# Binder design against a Sphingomonas c-type cytochrome

The target was a c-type cytochrome from Sphingomonas sp.

Target sequence: MRAVPLVAFMLASFTAPALASPDGKTIYARCAACHLPTGTGVPGAFPAFDGDFKRLLANPAGRRYLALVVIHGVSGTLTVDAKTYRGAMPPQQLDDAGVANVLNFIATGFAKAGKTYKPFTPAEVTRIRASGATLNSSAVAALHPLAGGN

Starting minibinder sequence: ESYFERIVREAEEFAKDGEPFAIGFNIDALLNDNEDLFDSNSWGFLMYLPKKENVHFFFKDKDGKVRKLTVKAKEGSFKEIFRKKAEEAKKYL

Backbone model:
């Protein structure tokens, strides 16, 4: 009787961790160069997030505008909380989860969005990105007043 | 149009009105003309103050300190100012 040893070949499953998007606080570190760590911005140069941003979160056109600002940047002249802002914010190279994460961080941390706030999801950002795929930063600026920005 | 060329063109367009403006940018993306570098922490901005004819270049250094470089607008074109000040700023990144 020849016993053949069954050498169990243990495949070590090296599951590479899925590349997750950074959390919103981590992403915001790049935004803080202009908008500051406090989200207060620089009056006349870079808007704060505690007024107009909060109002834009309250409607679908405003949410679309905010996501497109992160995706494509914004360039031109805006009125934000009764102040004029002239210049350009560059586009951010973020995936849909990254865009959602940073907007949700700003919404809860600086805009003080309440318990009824519906977070951005990656799926919502995917739809918004597709809807605005051909917009440049100047075209994004034109959406601000249409979304009720002031 | 490259990233560097776009930033220069935007600054020139805003300057025509004789009013203050601010432009944010990624220093590494600007110097390398490569928007794939936008996820780096080398962000800065330029402020133009026409009444004093000042251009202020602001950025955070590697320690998180805000640094300011100032030139008179008459010392060069925006193209020269962006290139020279972005190169100077990189020494702190």
């Amino acid at each position: 009787m020849r016993a053949v040893p069954l050498v169990a070949f243990m495949l070590a499953s090296f599951t590479a961790p899925a590349l997750a998007s950074p959390d919103g606080k981590t992403i915001y570190a790049r935004c803080a160069a202009c908008h500051l760590p406090t989200g207060t911005g620089v009056p006349g140069a870079f808007p704060a997030f505690d007024g107009d941003f909060k109002r834009l979160l309250a409607n679908p056109a405003g949410r679309r505008y905010l996501a497109l600002v992160v995706i494509h940047g914004v360039s031109g002249t805006l009125t934000v909380d009764a102040k004029t802002y002239r210049g350009a914010m560059p586009p951010q190279q973020l995936d849909d989860a990254g865009v959602a994460n940073v907007l949700n961080f700003i919404a809860t941390g600086f805009a003080k969005a309440g318990k009824t706030y519906k977070p951005f999801t990656p799926a919502e950002v995917t739809r918004i990105r597709a809807s605005g795929a051909t917009l440049n930063s100047s075209a994004v600026a034109a959406l601000h007043p249409l979304a009720g920005g002031n | 149009e490259s990233y560097f060329e776009r930033i220069v063109r935007e600054a020139e367009e805003f300057a025509k009105d004789g009013e203050p403006f601010a432009i944010g940018f990624n220093i590494d993306a600007l110097l390398n003309d490569n928007e794939d570098l936008f996820d780096s922490n080398s962000w800065g901005f330029l402020m133009y103050l026409p009444k004093k004819e000042n251009v202020h270049f602001f950025f955070k250094d590697k320690d998180g300190k805000v640094r300011k470089l100032t030139v008179k607008a008459k010392e060069g074109s925006f193209k020269e100012i962006f290139r020279k000040k972005a190169e100077e700023a990189k020494k702190y990144l």

Nothing was measured in the lab: the structures and the effect of each change were computed predictions.

1. E10→M, E19→G and P20→V together gave a predicted loss against the starting design. In the binder's first helix, M10 rested against target A88, which E10 had only grazed. Loop positions 19 and 20 kept their backbone hydrogen bonds to target R86, but G19 had no side chain to lay against the arginine, and binder F14 also stopped packing there. Less cover for R86 may have outweighed the new contact, and the starting design remained the baseline.

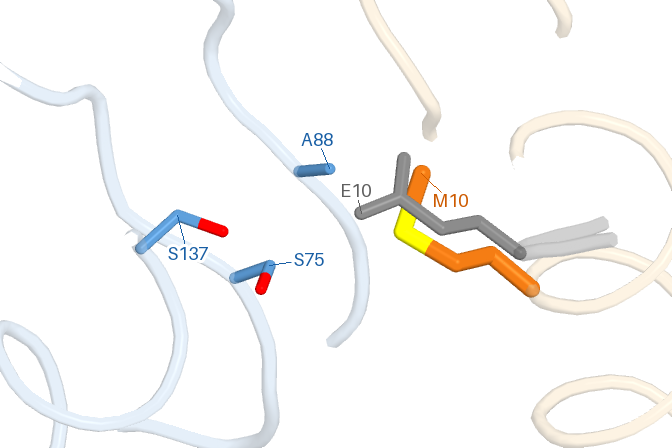
E10→M, with the old side chain in gray, the new one in orange and target S75, A88 and S137 in blue. Only one of the repeated predictions is pictured each time, with dashes for its possible hydrogen bonds; only those that persist from model to model count as bonds in the text.

2. F38→S improved predicted binding. The loop phenylalanine had lain against target P91 and Q93. Serine gave up those contacts and formed a backbone hydrogen bond to target R30, while neighboring binder L37 gained packing against Q93. The smaller residue probably let the loop settle into a better fit. This variant became the baseline.

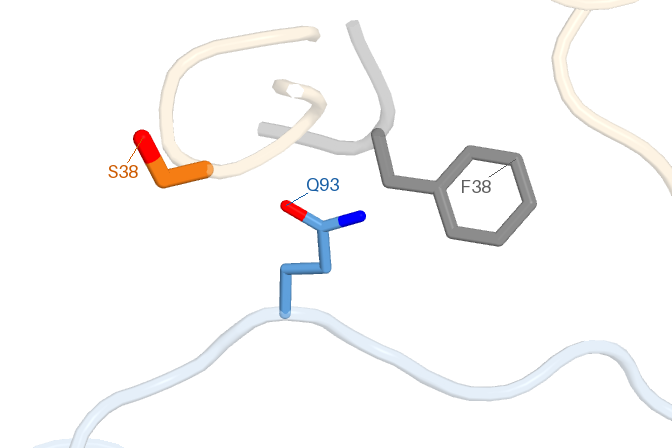
F38→S near target Q93, with the old binder laid onto the new pose.

3. The combination of E10→Q, A22→V and W43→E was expected to hurt. Q10 stayed at the fringe of the interface, and V22, in the first strand, kept the contacts of the alanine. In the second strand, W43 had spanned target R30, P90 and Q92, whereas glutamate reached only R30. Packing was also lost between binder L37 and target Q93, and between binder K60 and target A33. Removal of the broad indole ring was a plausible cause, though it was not tested alone.

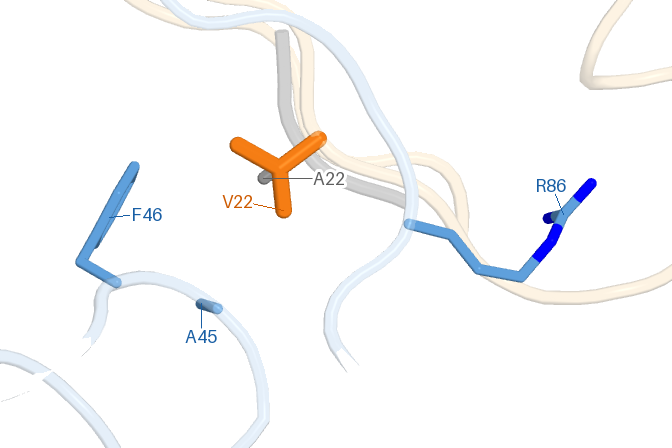
A22→V beside target A45, F46 and R86.

4. G24→H, D36→W and L37→A produced a large predicted loss. The binder could not be placed reliably, so only the old contacts offered clues. G24, in the first strand, had shared a backbone hydrogen bond with target A88. In the loop, L37 had both packed against and hydrogen-bonded to target Q93, which D36 only brushed. Histidine may have been too bulky where the two backbones met, and alanine may have left Q93 poorly covered.

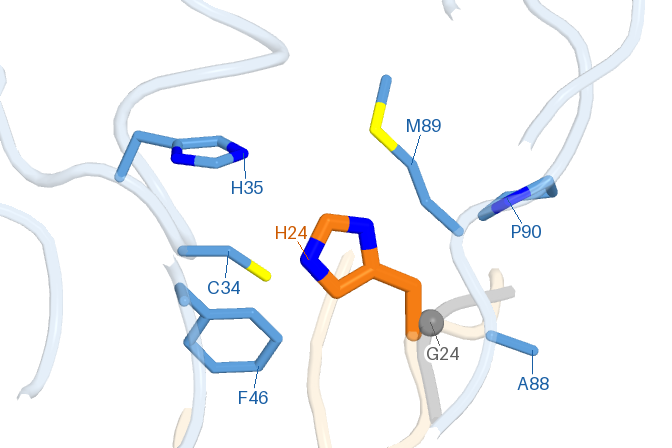
G24→H among target C34, H35, F46, A88, M89 and P90.

5. With P20→V, F21→L and F45→M, predicted binding was sharply reduced, and no dependable model of the complex emerged. In the baseline, binder P20 and F21 had held target R86 through a backbone hydrogen bond and side-chain packing, respectively. Binder F45, in the second strand, had covered target A33, C34 and F46. Losing a rigid proline and two aromatic rings could have loosened both patches at once.

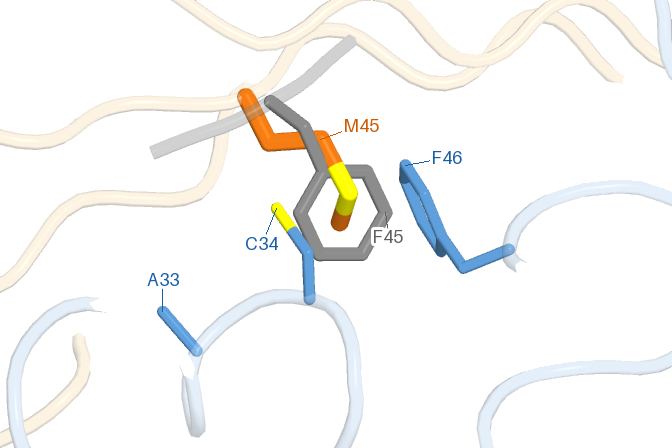
F45→M facing target A33, C34 and F46.

6. The variant carrying G24→P, S38→D and S40→D was far inferior by the score. P24 pressed against target F46, A88 and P90, but the backbone hydrogen bond to A88 was gone, consistent with proline's lack of an amide hydrogen. In the loop, D38 lost the bond to target R30, while D40 gained a salt bridge to it. Binder I23, L37 and W43 also lost their packing against target A88, Q93 and R30, respectively. The new charge pair apparently could not offset such widespread disruption.

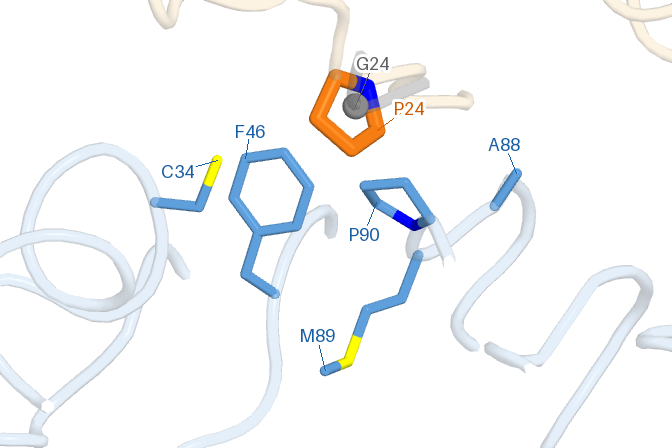
G24→P with target C34, F46, A88, M89 and P90.

7. F14→W, G24→D and F25→Y were predicted to be very harmful as a set, and the binder's placement became uncertain. F14, in the first helix, had lain over target G76, R86 and G87, while F25, in the first strand, had only skimmed target P90. Aspartate at 24 may have forced bulk and charge into the backbone pairing with target A88, although the larger aromatic residues could also have contributed.

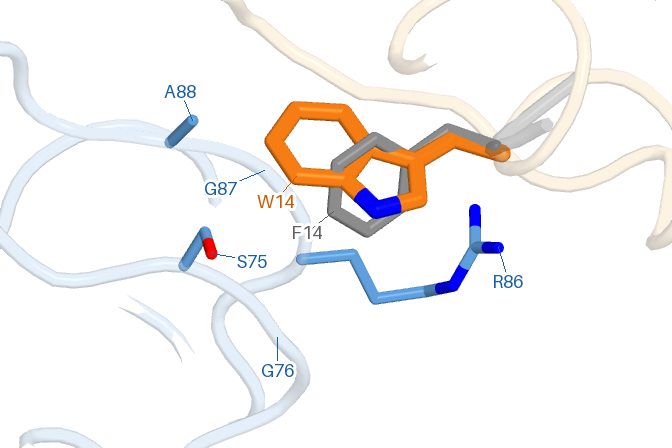
F14→W near target S75, G76, R86, G87 and A88, with the variant laid onto the earlier design's pose.

8. E19→R left predicted binding essentially unchanged. Like the glutamate, this loop arginine lay against target R86 and bonded to it through the backbone, although it now brought two positive charges close together. That tolerance suggested that backbone position and a long side chain mattered more here than charge. The baseline kept E19.

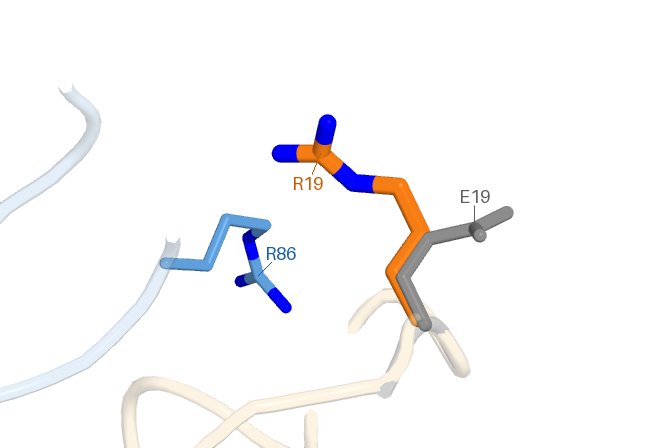
E19→R next to target R86.

9. D17→S, G24→P and W43→F were expected to hurt badly. The resulting model was too uncertain to show new contacts. Binder D17, in the first helix, had formed a salt bridge with target R86, which neutral serine could not reproduce. Proline again threatened the backbone bond to target A88, and phenylalanine offered less surface than tryptophan to target R30, P90 and Q92. Any of the three could have contributed.

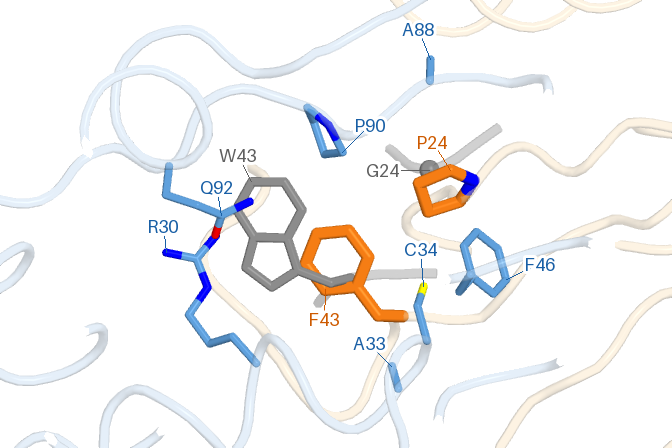
G24→P and W43→F with target R30, A33, C34, F46, A88, P90 and Q92.

10. Combining F21→Y, L37→I and F45→L led to a large predicted loss, with no trustworthy arrangement of the two chains. Binder F21 had contacted target R86, L37 had contacted target Q93, and F45 had contacted target A33, C34 and F46. Each change was chemically mild, and the old contacts did not explain the size of the effect.

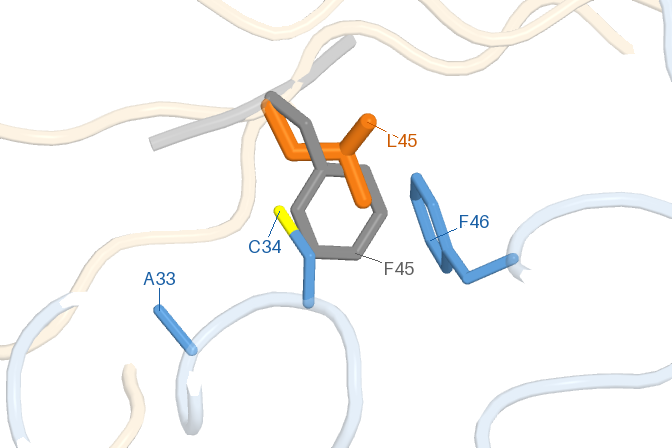
F45→L, one of three changes in this variant, beside target A33, C34 and F46.

11. A22→K alone greatly reduced predicted binding. The lysine retained the packing against target A45 and F46 and the backbone pairing with target R86 and A88, and it added a hydrogen bond to the backbone of target G44. The only contact lost was the packing of binder K60 against target A33, which hardly accounted for the result. A long, charged side chain may have been costly to accommodate beside this nonpolar patch.

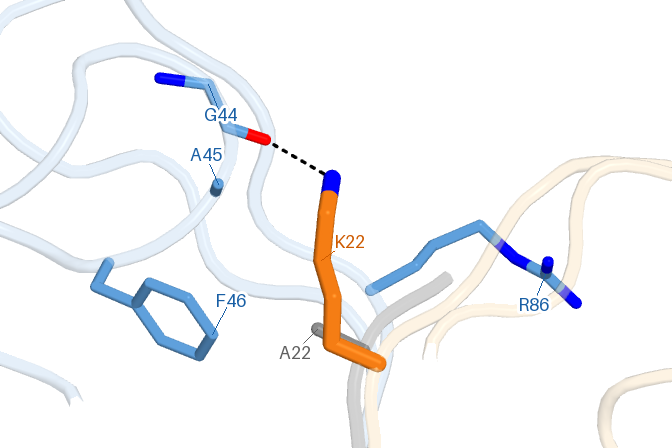
A22→K alongside target G44, A45, F46 and R86.

12. On its own, F45→L was predicted to be harmless. Leucine lost contact with target A33 but still met target C34 and F46, so a smaller hydrophobic residue seemed sufficient. The loss in variant 10 therefore probably involved F21→Y or L37→I, perhaps in combination with this change. With no gain to carry forward, F45 stayed.

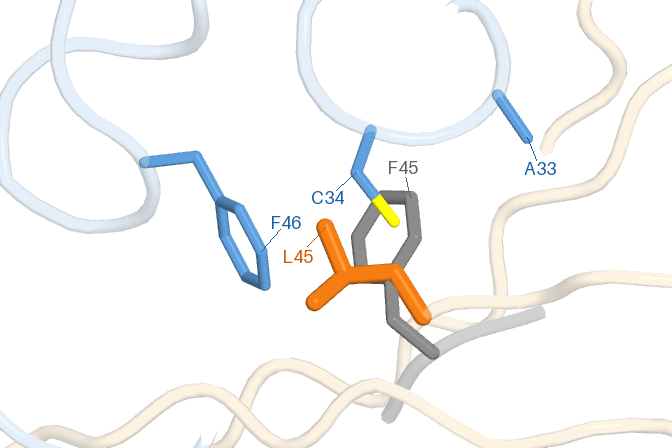
F45→L as a single change, with target A33, C34 and F46.

13. K60→E, in the binder's third strand, was inferior to the baseline by the score. Lysine had hydrogen-bonded to the backbone of target A29 and leaned on target A33, both helical residues. Glutamate scarcely reached either one, probably because it was shorter and could not donate a hydrogen bond to a backbone carbonyl.

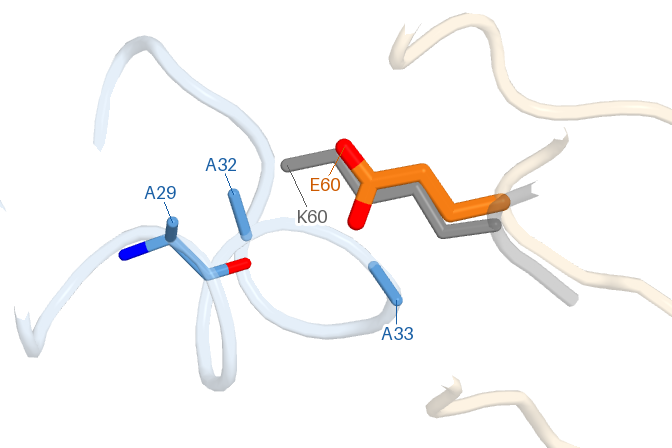
K60→E opposite target A29, A32 and A33.

14. K60→M, at the same position, was a predicted gain. Methionine also gave up the bond to target A29, but it nestled against both A32 and A33. Read alongside the glutamate result, this suggested that the bond was dispensable if a flexible nonpolar side chain covered the alanines of the target helix. M60 joined S38 in the baseline.

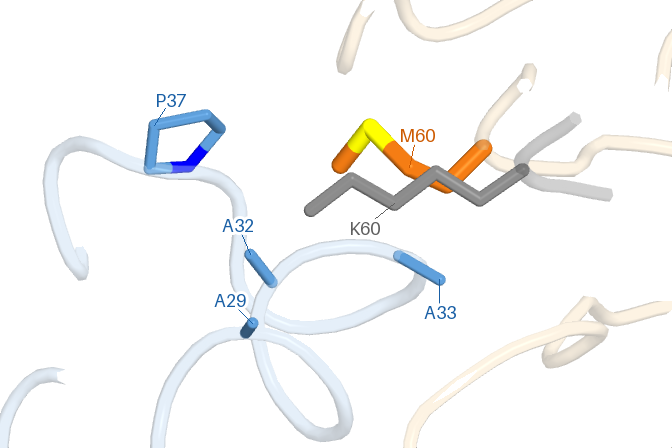
K60→M opposite target A29, A32, A33 and P37.

15. S42→G made no appreciable difference to predicted binding. Neither residue at this binder loop position kept up a contact with the target, so there was probably little to gain or lose. S42 was retained.

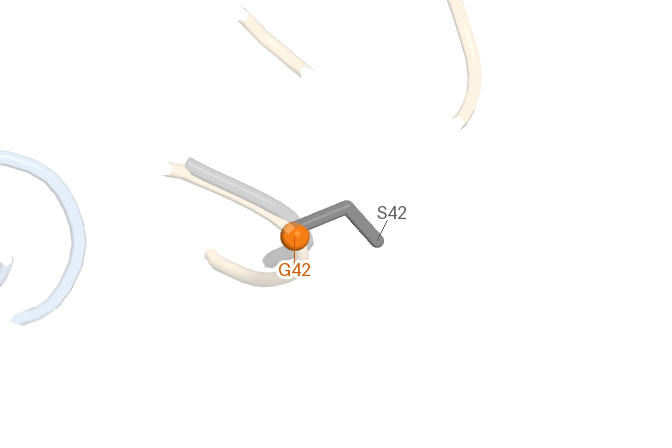
S42→G, with no target residue close enough to be drawn.

16. L37→M, M47→F and K79→E were together predicted to be helpful. In the loop, M37 preserved the packing and backbone hydrogen bond with target Q93. In the second strand, F47 covered target G44 as well as A45, whereas methionine had met only A45. Position 79, in the third helix, had no lasting target contact before or after. A flat ring lying over small loop residues was a plausible source of the gain, but no variant isolated it. All three changes entered the baseline.

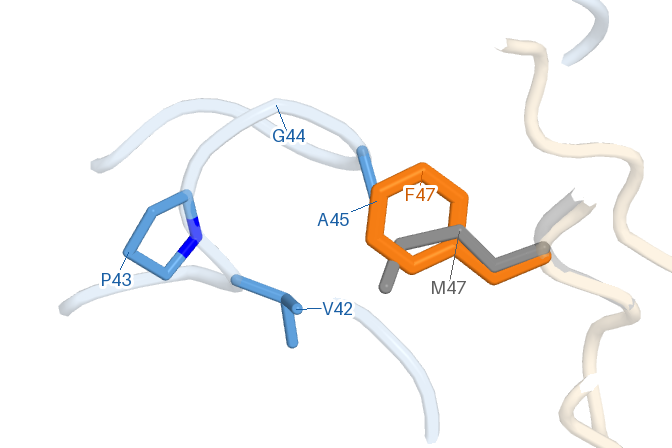
M47→F by target V42, P43, G44 and A45.

The best design was variant 16, carrying L37→M, F38→S, M47→F, K60→M and K79→E. It was far superior to the start by the score, and its interface was predicted with confidence.

Final sequence: ESYFERIVREAEEFAKDGEPFAIGFNIDALLNDNEDMSDSNSWGFLFYLPKKENVHFFFMDKDGKVRKLTVKAKEGSFEEIFRKKAEEAKKYL

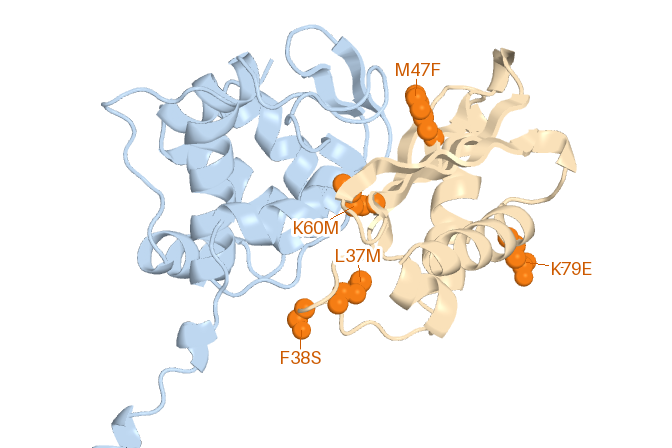
The final complex, with the target in pale blue, the binder in pale orange and the side chains that differ from the start as orange spheres.

The predictions favored a binder whose first strand paired with the backbone of target R86 and A88 through small residues, A22 and G24. Binder F14, D17, E19, P20 and F21 gathered around R86, supplying aromatic packing, a salt bridge and backbone bonds. Hydrophobic side chains covered the surrounding surface: binder W43 on target R30, P90 and Q92, phenylalanine or leucine at 45 on target C34 and F46, F47 on target G44 and A45, and M60 on target A32, A33 and P37. The favored binder loop had leucine or methionine at 37 against target Q93, and serine rather than phenylalanine at 38.

The clearest binder residues to avoid were lysine at 22 and glutamate at 60. Every variant that replaced G24 or W43 was also a predicted loss, though always in company with other changes. An added hydrogen bond or salt bridge was no guarantee of improvement, and the predicted gains came with the strand pairing intact and new packing around it.